# A minibinder against GrpE: edits at the interface

The starting design is a helical, 76-residue minibinder that lies across helices, strands and loops of the target, protein GrpE. All structures and outcomes here come from computed predictions of the interface, not from measurements.

Target sequence: MIEGKFRPINVKGEDEGVQDDPLEQEQDLEGRVKDLENELQYAKAEIANVGQRAARDRTESLRYGGSSLARRIIPIFDLLEKAVEVSDSDGANGSIIEGVKLTLENLRMSFEAEGISEIEALGKVFDPTCMEAIATIPCPDDKEPGSVVEVIESGYRMHERILRASRVVVAEGDP

Starting binder: QNYFLFSGGDSKRFLEFLRERIKEAIEYLFQGNSDEEEFVEEMLEKARKEFPDLNEEQEEEFVRIMRRIFRYLKNQ

Computed backbone of the complex, before any changes:
Amino acid sequence: MIEGKFRPINVKGEDEGVQDDPLEQEQDLEGRVKDLENELQYAKAEIANVGQRAARDRTESLRYGGSSLARRIIPIFDLLEKAVEVSDSDGANGSIIEGVKLTLENLRMSFEAEGISEIEALGKVFDPTCMEAIATIPCPDDKEPGSVVEVIESGYRMHERILRASRVVVAEGDP
Amino acid sequence: QNYFLFSGGDSKRFLEFLRERIKEAIEYLFQGNSDEEEFVEEMLEKARKEFPDLNEEQEEEFVRIMRRIFRYLKNQ
């Protein structure tokens, strides 16, 4: 039953002459068969459409399935990178700091294996689709106006999807 | 709009100064400190020493930049 327009054939209970005309009853049944055939074709098309949509949804889910976890890990990764940067500035570099650097490089490689990569911002023209300007400073002589002169927080993308915008300082002026 | 109008060498020197202040913000926060006003006041004192010709408007803009950077780093 596709919609319920089809009704069981009733036992005779009508008073009108229509119920006694075999040719008209056959034409009514032929109309019903045609309607049901059309409904069946529509239902088959819908099944195919649902199947195609489900396949696309599954492919997208596999492609981006780790994005929620990545969004939660990226700040932790960034914090560790900053901790290493601070420790190097102190000059107290032991085997532990070098071990953390190697660990961070392995984590970066794991991100890349999942299609997650850092947005290249430093030295590029500011791009509001993947960057957020925190501050603007006067353009240094050796920099281009409107370019990124410092990255406060690295941005990340997963394939074509932006997971986190880069947060940057921009040189004043138009490129 | 930033109004830090410098001749060419001063603009480059300001960027390098800013980079060092960002590193200091990171260090300050990692040491467990969180006092924004203390941090910004110290940064302004360093700016006055490095750039003694700053006017009051330029100092206010520098302070605003340092607050935004500090708040951003603190809220990670």

Binder helix 1 runs from the target loop around P140 and D142, over strand residues I137, V149 and I152, to a target helix bearing K82, A83 and V86. Binder helix 3 lies against target I134, A135, I152, E153 and R167.

## The ends of helix 1 and the N-terminal loop

Round 1 makes the edit E27R. Binder E27 rests against target V86, close to the like-charged D90. The E27R variant shows better predicted binding and becomes the parent sequence, the basis for further edits. R27 keeps the V86 contact and forms a salt bridge with D90, so the gain probably comes from turning repulsion into attraction.

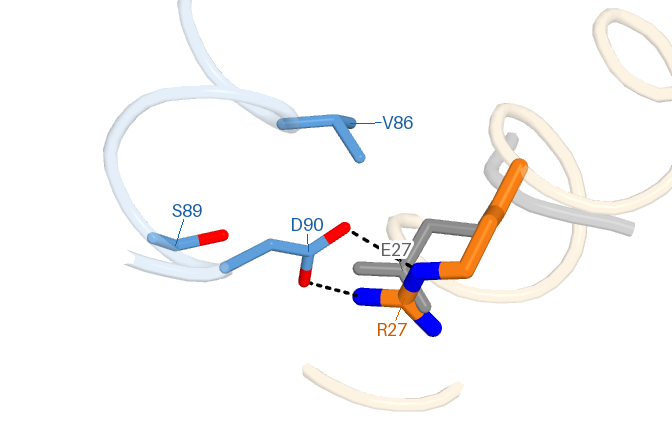
E27R beside target V86, S89 and D90, with the old side chain in gray, the new one in orange and target residues in blue. Here and below, any dashes link polar atoms that lie close in one sampled model; the discussion ignores those that don't recur across predictions.

Round 2 tests Q1S+F30L. Binder Q1 has no stable partner on the target, while F30 lies against target L79 and A83. With Q1S+F30L, predicted binding improves, and both edits are carried forward. S1 hydrogen-bonds to target E172, L30 retains only A83, and binder Q76 now meets target D78. The new hydrogen bond or the smaller hydrophobic side chain may help, but neither edit can be credited alone.

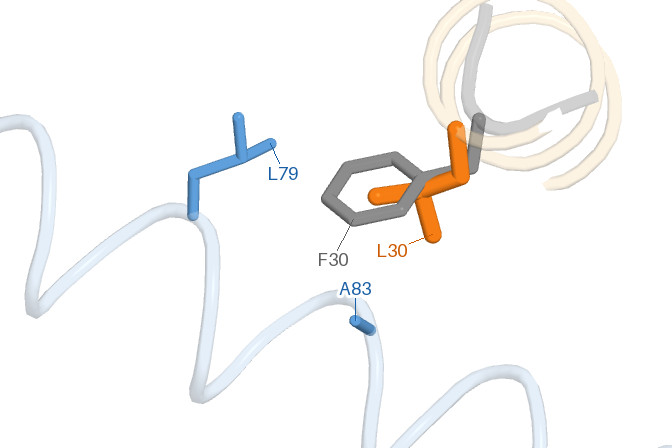
F30L with target L79 and A83.

Round 3 introduces Y3G in the N-terminal loop, where binder Y3 only grazes target T136. Versus the parent sequence, Y3G is predicted to bind about equally well, and it is not kept. G3 makes no lasting target contact, and the ring it replaces appears to contribute little.

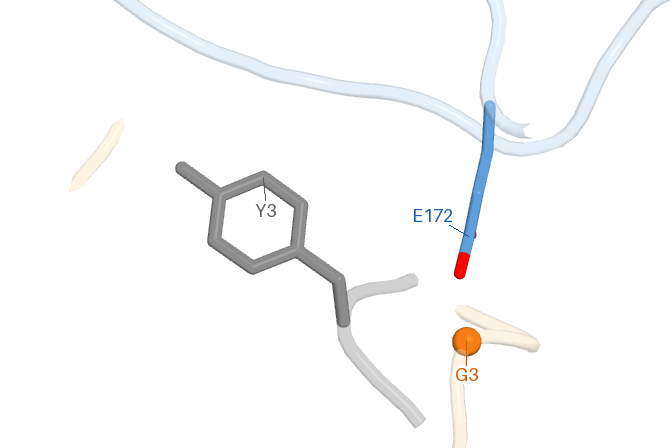
Y3G with target E172, the old binder laid onto the new pose.

## Along the binding face of helix 1

Round 4 tests L18R, at a binder leucine that touches V169 on a target strand. Built from the parent sequence, this variant is predicted to be a far weaker binder and is dropped. It has no reliably predicted pose, so its contacts cannot be read. A plausible cause is the cost of placing a long, charged side chain in hydrophobic surroundings.

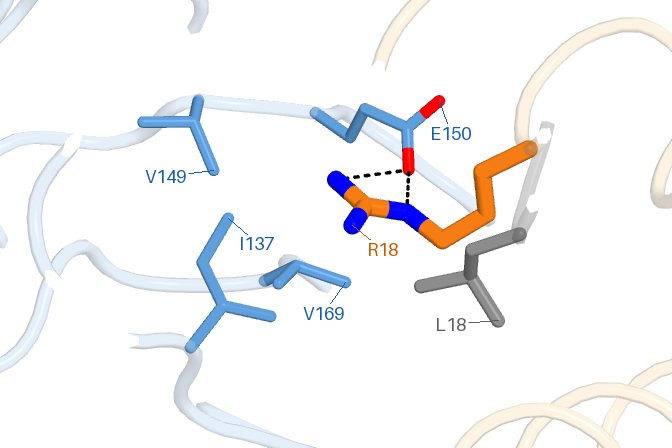
L18R with target I137, V149, E150 and V169.

Round 5 makes L18G, replacing the same leucine beside target V169. The edit is expected to weaken the complex greatly, and L18 stays. G18 has no persistent target contact, and a new hydrogen bond from binder Q76 to target E153 does not compensate. Together, the two edits suggest a need for nonpolar bulk here, perhaps to support the binder's own fold; glycine also tends to destabilize helices.

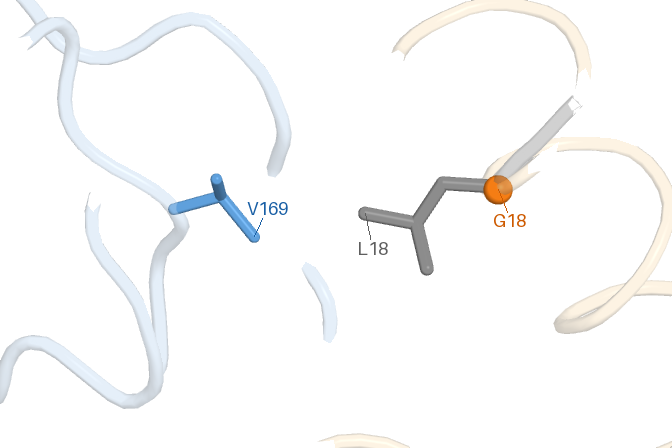
L18G with target V169.

Round 6 tests R27Y. Binder R27 lies against target V86 and pairs with D90. According to the model, R27Y likely diminishes binding, so arginine is retained. Y27 holds neither contact, although binder Q76 gains a hydrogen bond to target D78. Arginine thus outperforms both an acidic and an aromatic residue, consistent with a preference for positive charge near D90.

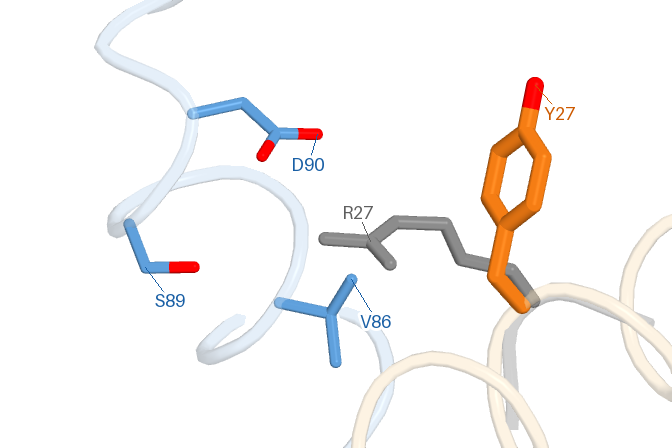
R27Y with target V86, S89 and D90.

Round 7 introduces K12F. In the parent sequence, binder K12 only brushes target P140 and D142. The K12F variant shows poorer predicted binding and is set aside. F12 is just as loosely engaged, while binder Q76 trades a hydrogen bond to target R164 for one to D78. The local contacts explain little, though phenylalanine cannot offer the salt bridge to D142 seen in the starting design.

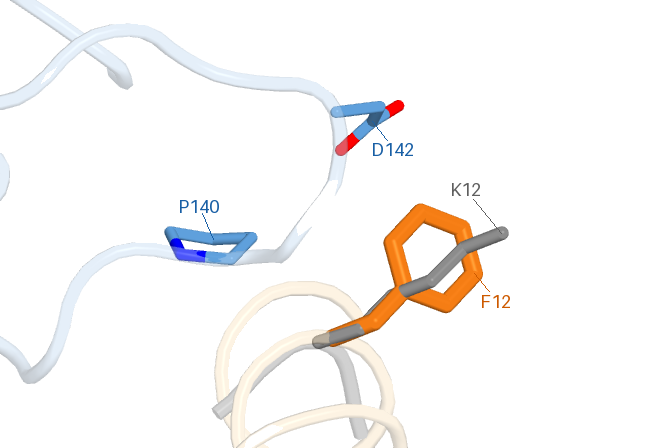
K12F with target P140 and D142.

Round 8 makes S11A. Binder S11 hydrogen-bonds to the backbone of target P138 and sits against P138 and P140. Computed binding improves with S11A, which joins the parent sequence. A11 gives up the hydrogen bond but still touches both prolines. Alanine may suit their nonpolar rings better, and it favors a helix more than serine does.

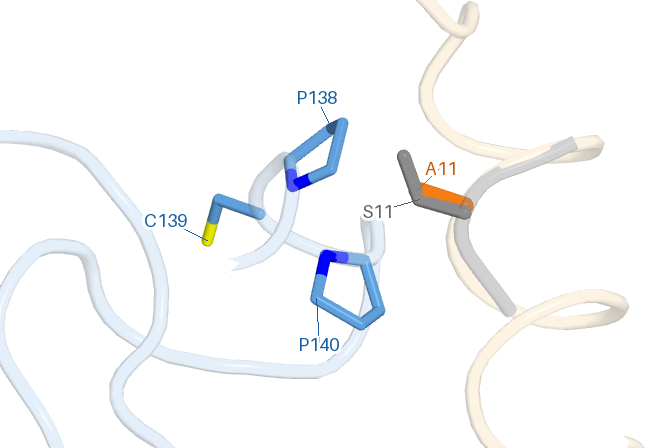
S11A with target P138, C139 and P140.

## Hydrophobic contacts across the interface

Round 9 tests I69L in helix 3, where binder I69 meets target I152. Versus the parent sequence, I69L is predicted to bind worse and is not adopted. L69 still meets I152, but binder K12 loses its packing against target D142, and binder R68 its salt bridge with target E132. The different branching may shift how the binder sits, although the contacts do not establish a cause.

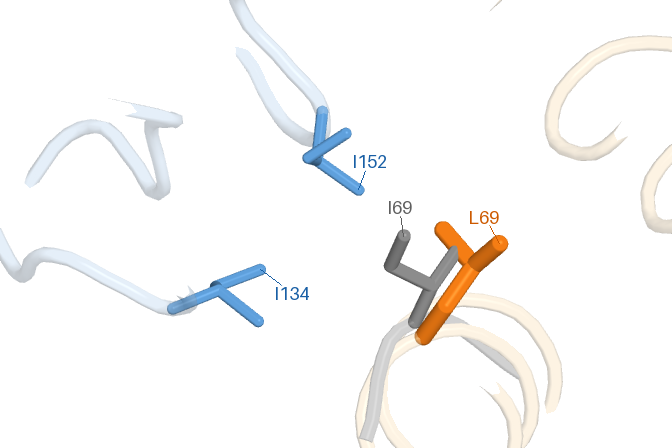
I69L with target I134 and I152.

Round 10 makes L30M, at a binder leucine resting on target A83. The resulting variant is modelled as neither stronger nor weaker, so L30 remains. M30 also reaches A83. Binder G8 gains a backbone hydrogen bond with target D141 and binder I26 gains contact with A83, while binder L73 leaves target K82. These changes may offset one another, and either aliphatic residue seems adequate.

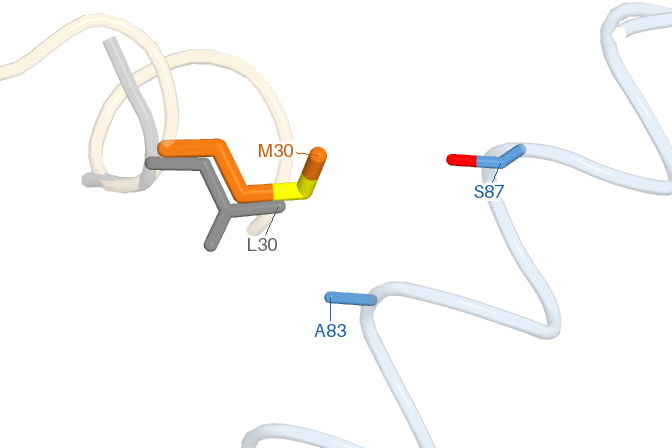
L30M with target A83 and S87.

Round 11 tests F14L+I65V. Binder F14 contacts target I137, and binder I65 contacts target A135. The pair is expected to leave the strength of the complex about unchanged and is not carried forward. Both smaller residues keep their partners, suggesting some tolerance of size. Binder R19 gains packing against target E150, while binder K12 and L15 lose theirs against target D142 and P140, respectively.

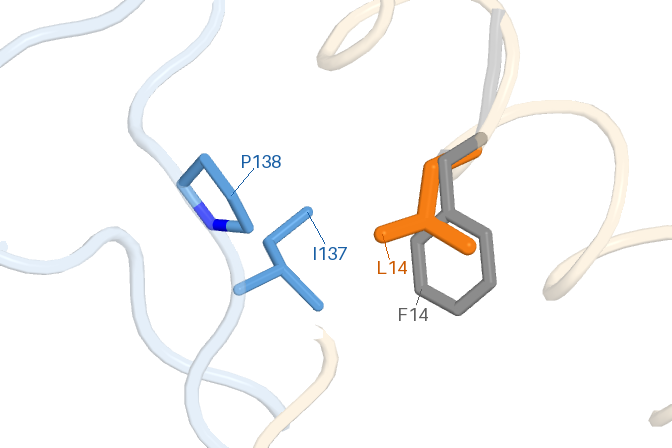
F14L with target I137 and P138.

Round 12 introduces F6W, at a binder loop residue lying against target P138. From the model, F6W likely has no effect on binding, and F6 stays. W6 only skims P138, which suggests that close packing here matters little.

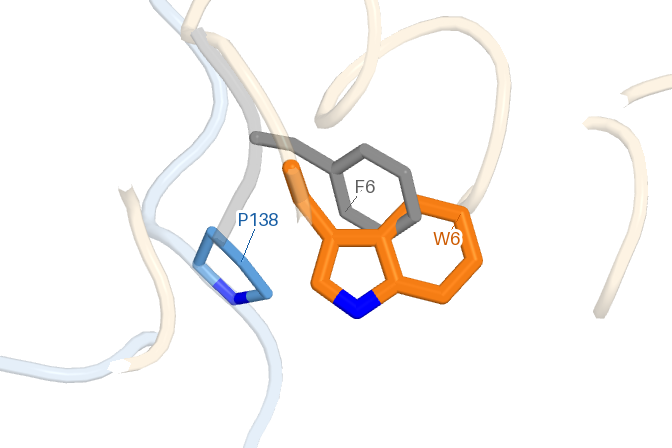
F6W with target P138.

## Around the target strands and the interface rim

Round 13 tests L15K. Binder L15 nestles among target I137, P140 and V149. The L15K variant shows essentially unchanged predicted binding and is not kept. K15 preserves these contacts and adds a salt bridge with target E150. Nearby, binder A11 loses P140, and binder R19 settles against E150, leaving the like-charged target K143 but losing its hydrogen bond to the V149 backbone. Gains and losses plausibly cancel.

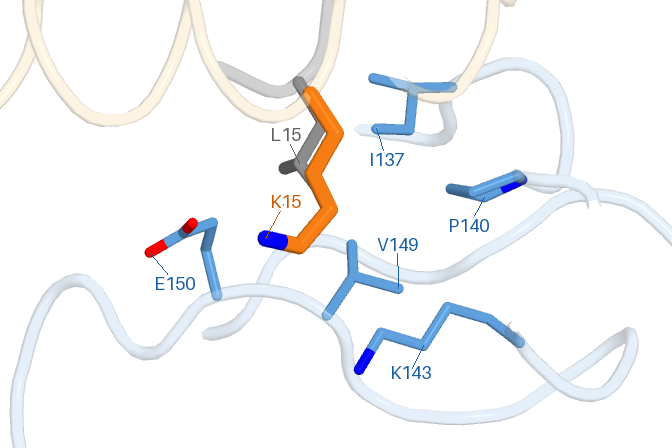
L15K with target I137, P140, K143, V149 and E150.

Round 14 makes Y72V in helix 3. Binder Y72 hydrogen-bonds to target E132 and lies against I134, E153 and R167. With Y72V, modelled binding improves, and the edit enters the parent sequence. V72 loses the hydrogen bond, keeps the packing and adds target I152, while binder K23 reaches target S89. A compact side chain may fit these strands more closely. The gain comes even though binder L18 parts from target V169 and binder R68 from E132, so neither contact appears essential.

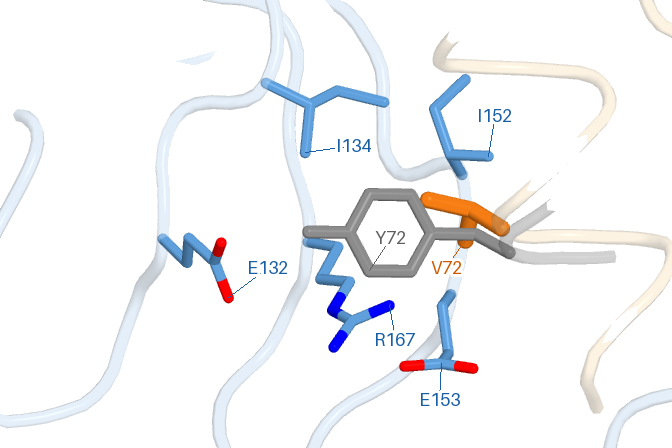
Y72V with target E132, I134, I152, E153 and R167.

Round 15 tests E20A, at a helix 1 position with no consistent target contact. Versus the parent sequence, E20A is predicted to bind about as well, and E20 is retained. A20 likewise stays clear of the target, which probably explains the indifference.

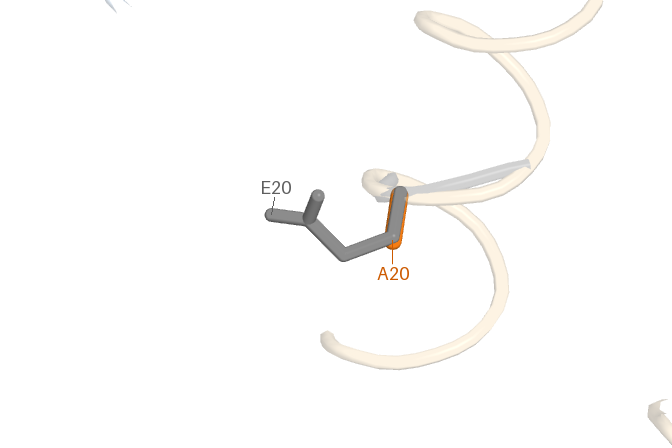
E20A, with no target residue close enough to be drawn.

## The interface as a whole

The best design carries Q1S+S11A+E27R+F30L+Y72V. It is predicted to bind far better than the starting design, and its interface is modelled with confidence.

Final binder: SNYFLFSGGDAKRFLEFLRERIKEAIRYLLQGNSDEEEFVEEMLEKARKEFPDLNEEQEEEFVRIMRRIFRVLKNQ

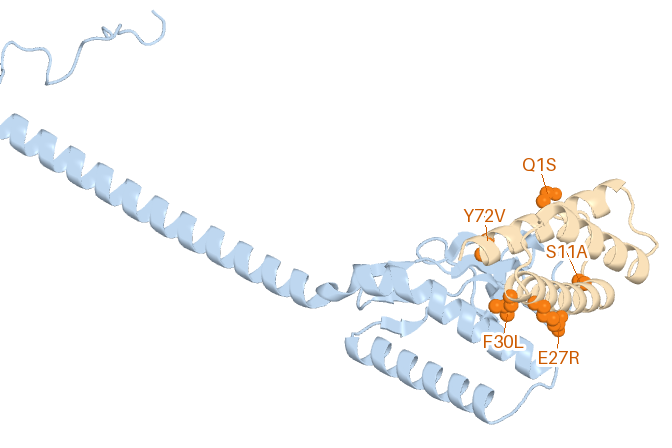
The whole final complex, with the target in pale blue, the binder in pale orange and side chains that differ from the start as orange spheres.

The predictions favor a hydrophobic binder face flanked by complementary charges. Binder F14, L15, I22, I65, I69 and V72 cover the target strands around A135, I137, V149 and I152, while binder I26, L30 and L73 meet the target helix. Compact nonpolar residues are preferred at binder positions 11 and 72, even at the cost of a hydrogen bond. Position 69 favors isoleucine over leucine, whereas position 30 accepts leucine or methionine. Leucine is favored at position 18, possibly for structural support, since it lacks a steady target contact in the final complex.

Around this face, binder K12, R19 and R27 pair with target D142, E150 and D90, respectively, with the clearest evidence at position 27. The predictions argue against an acid facing target D90, against aromatic replacements for binder K12 or R27, and most strongly against arginine or glycine at binder position 18.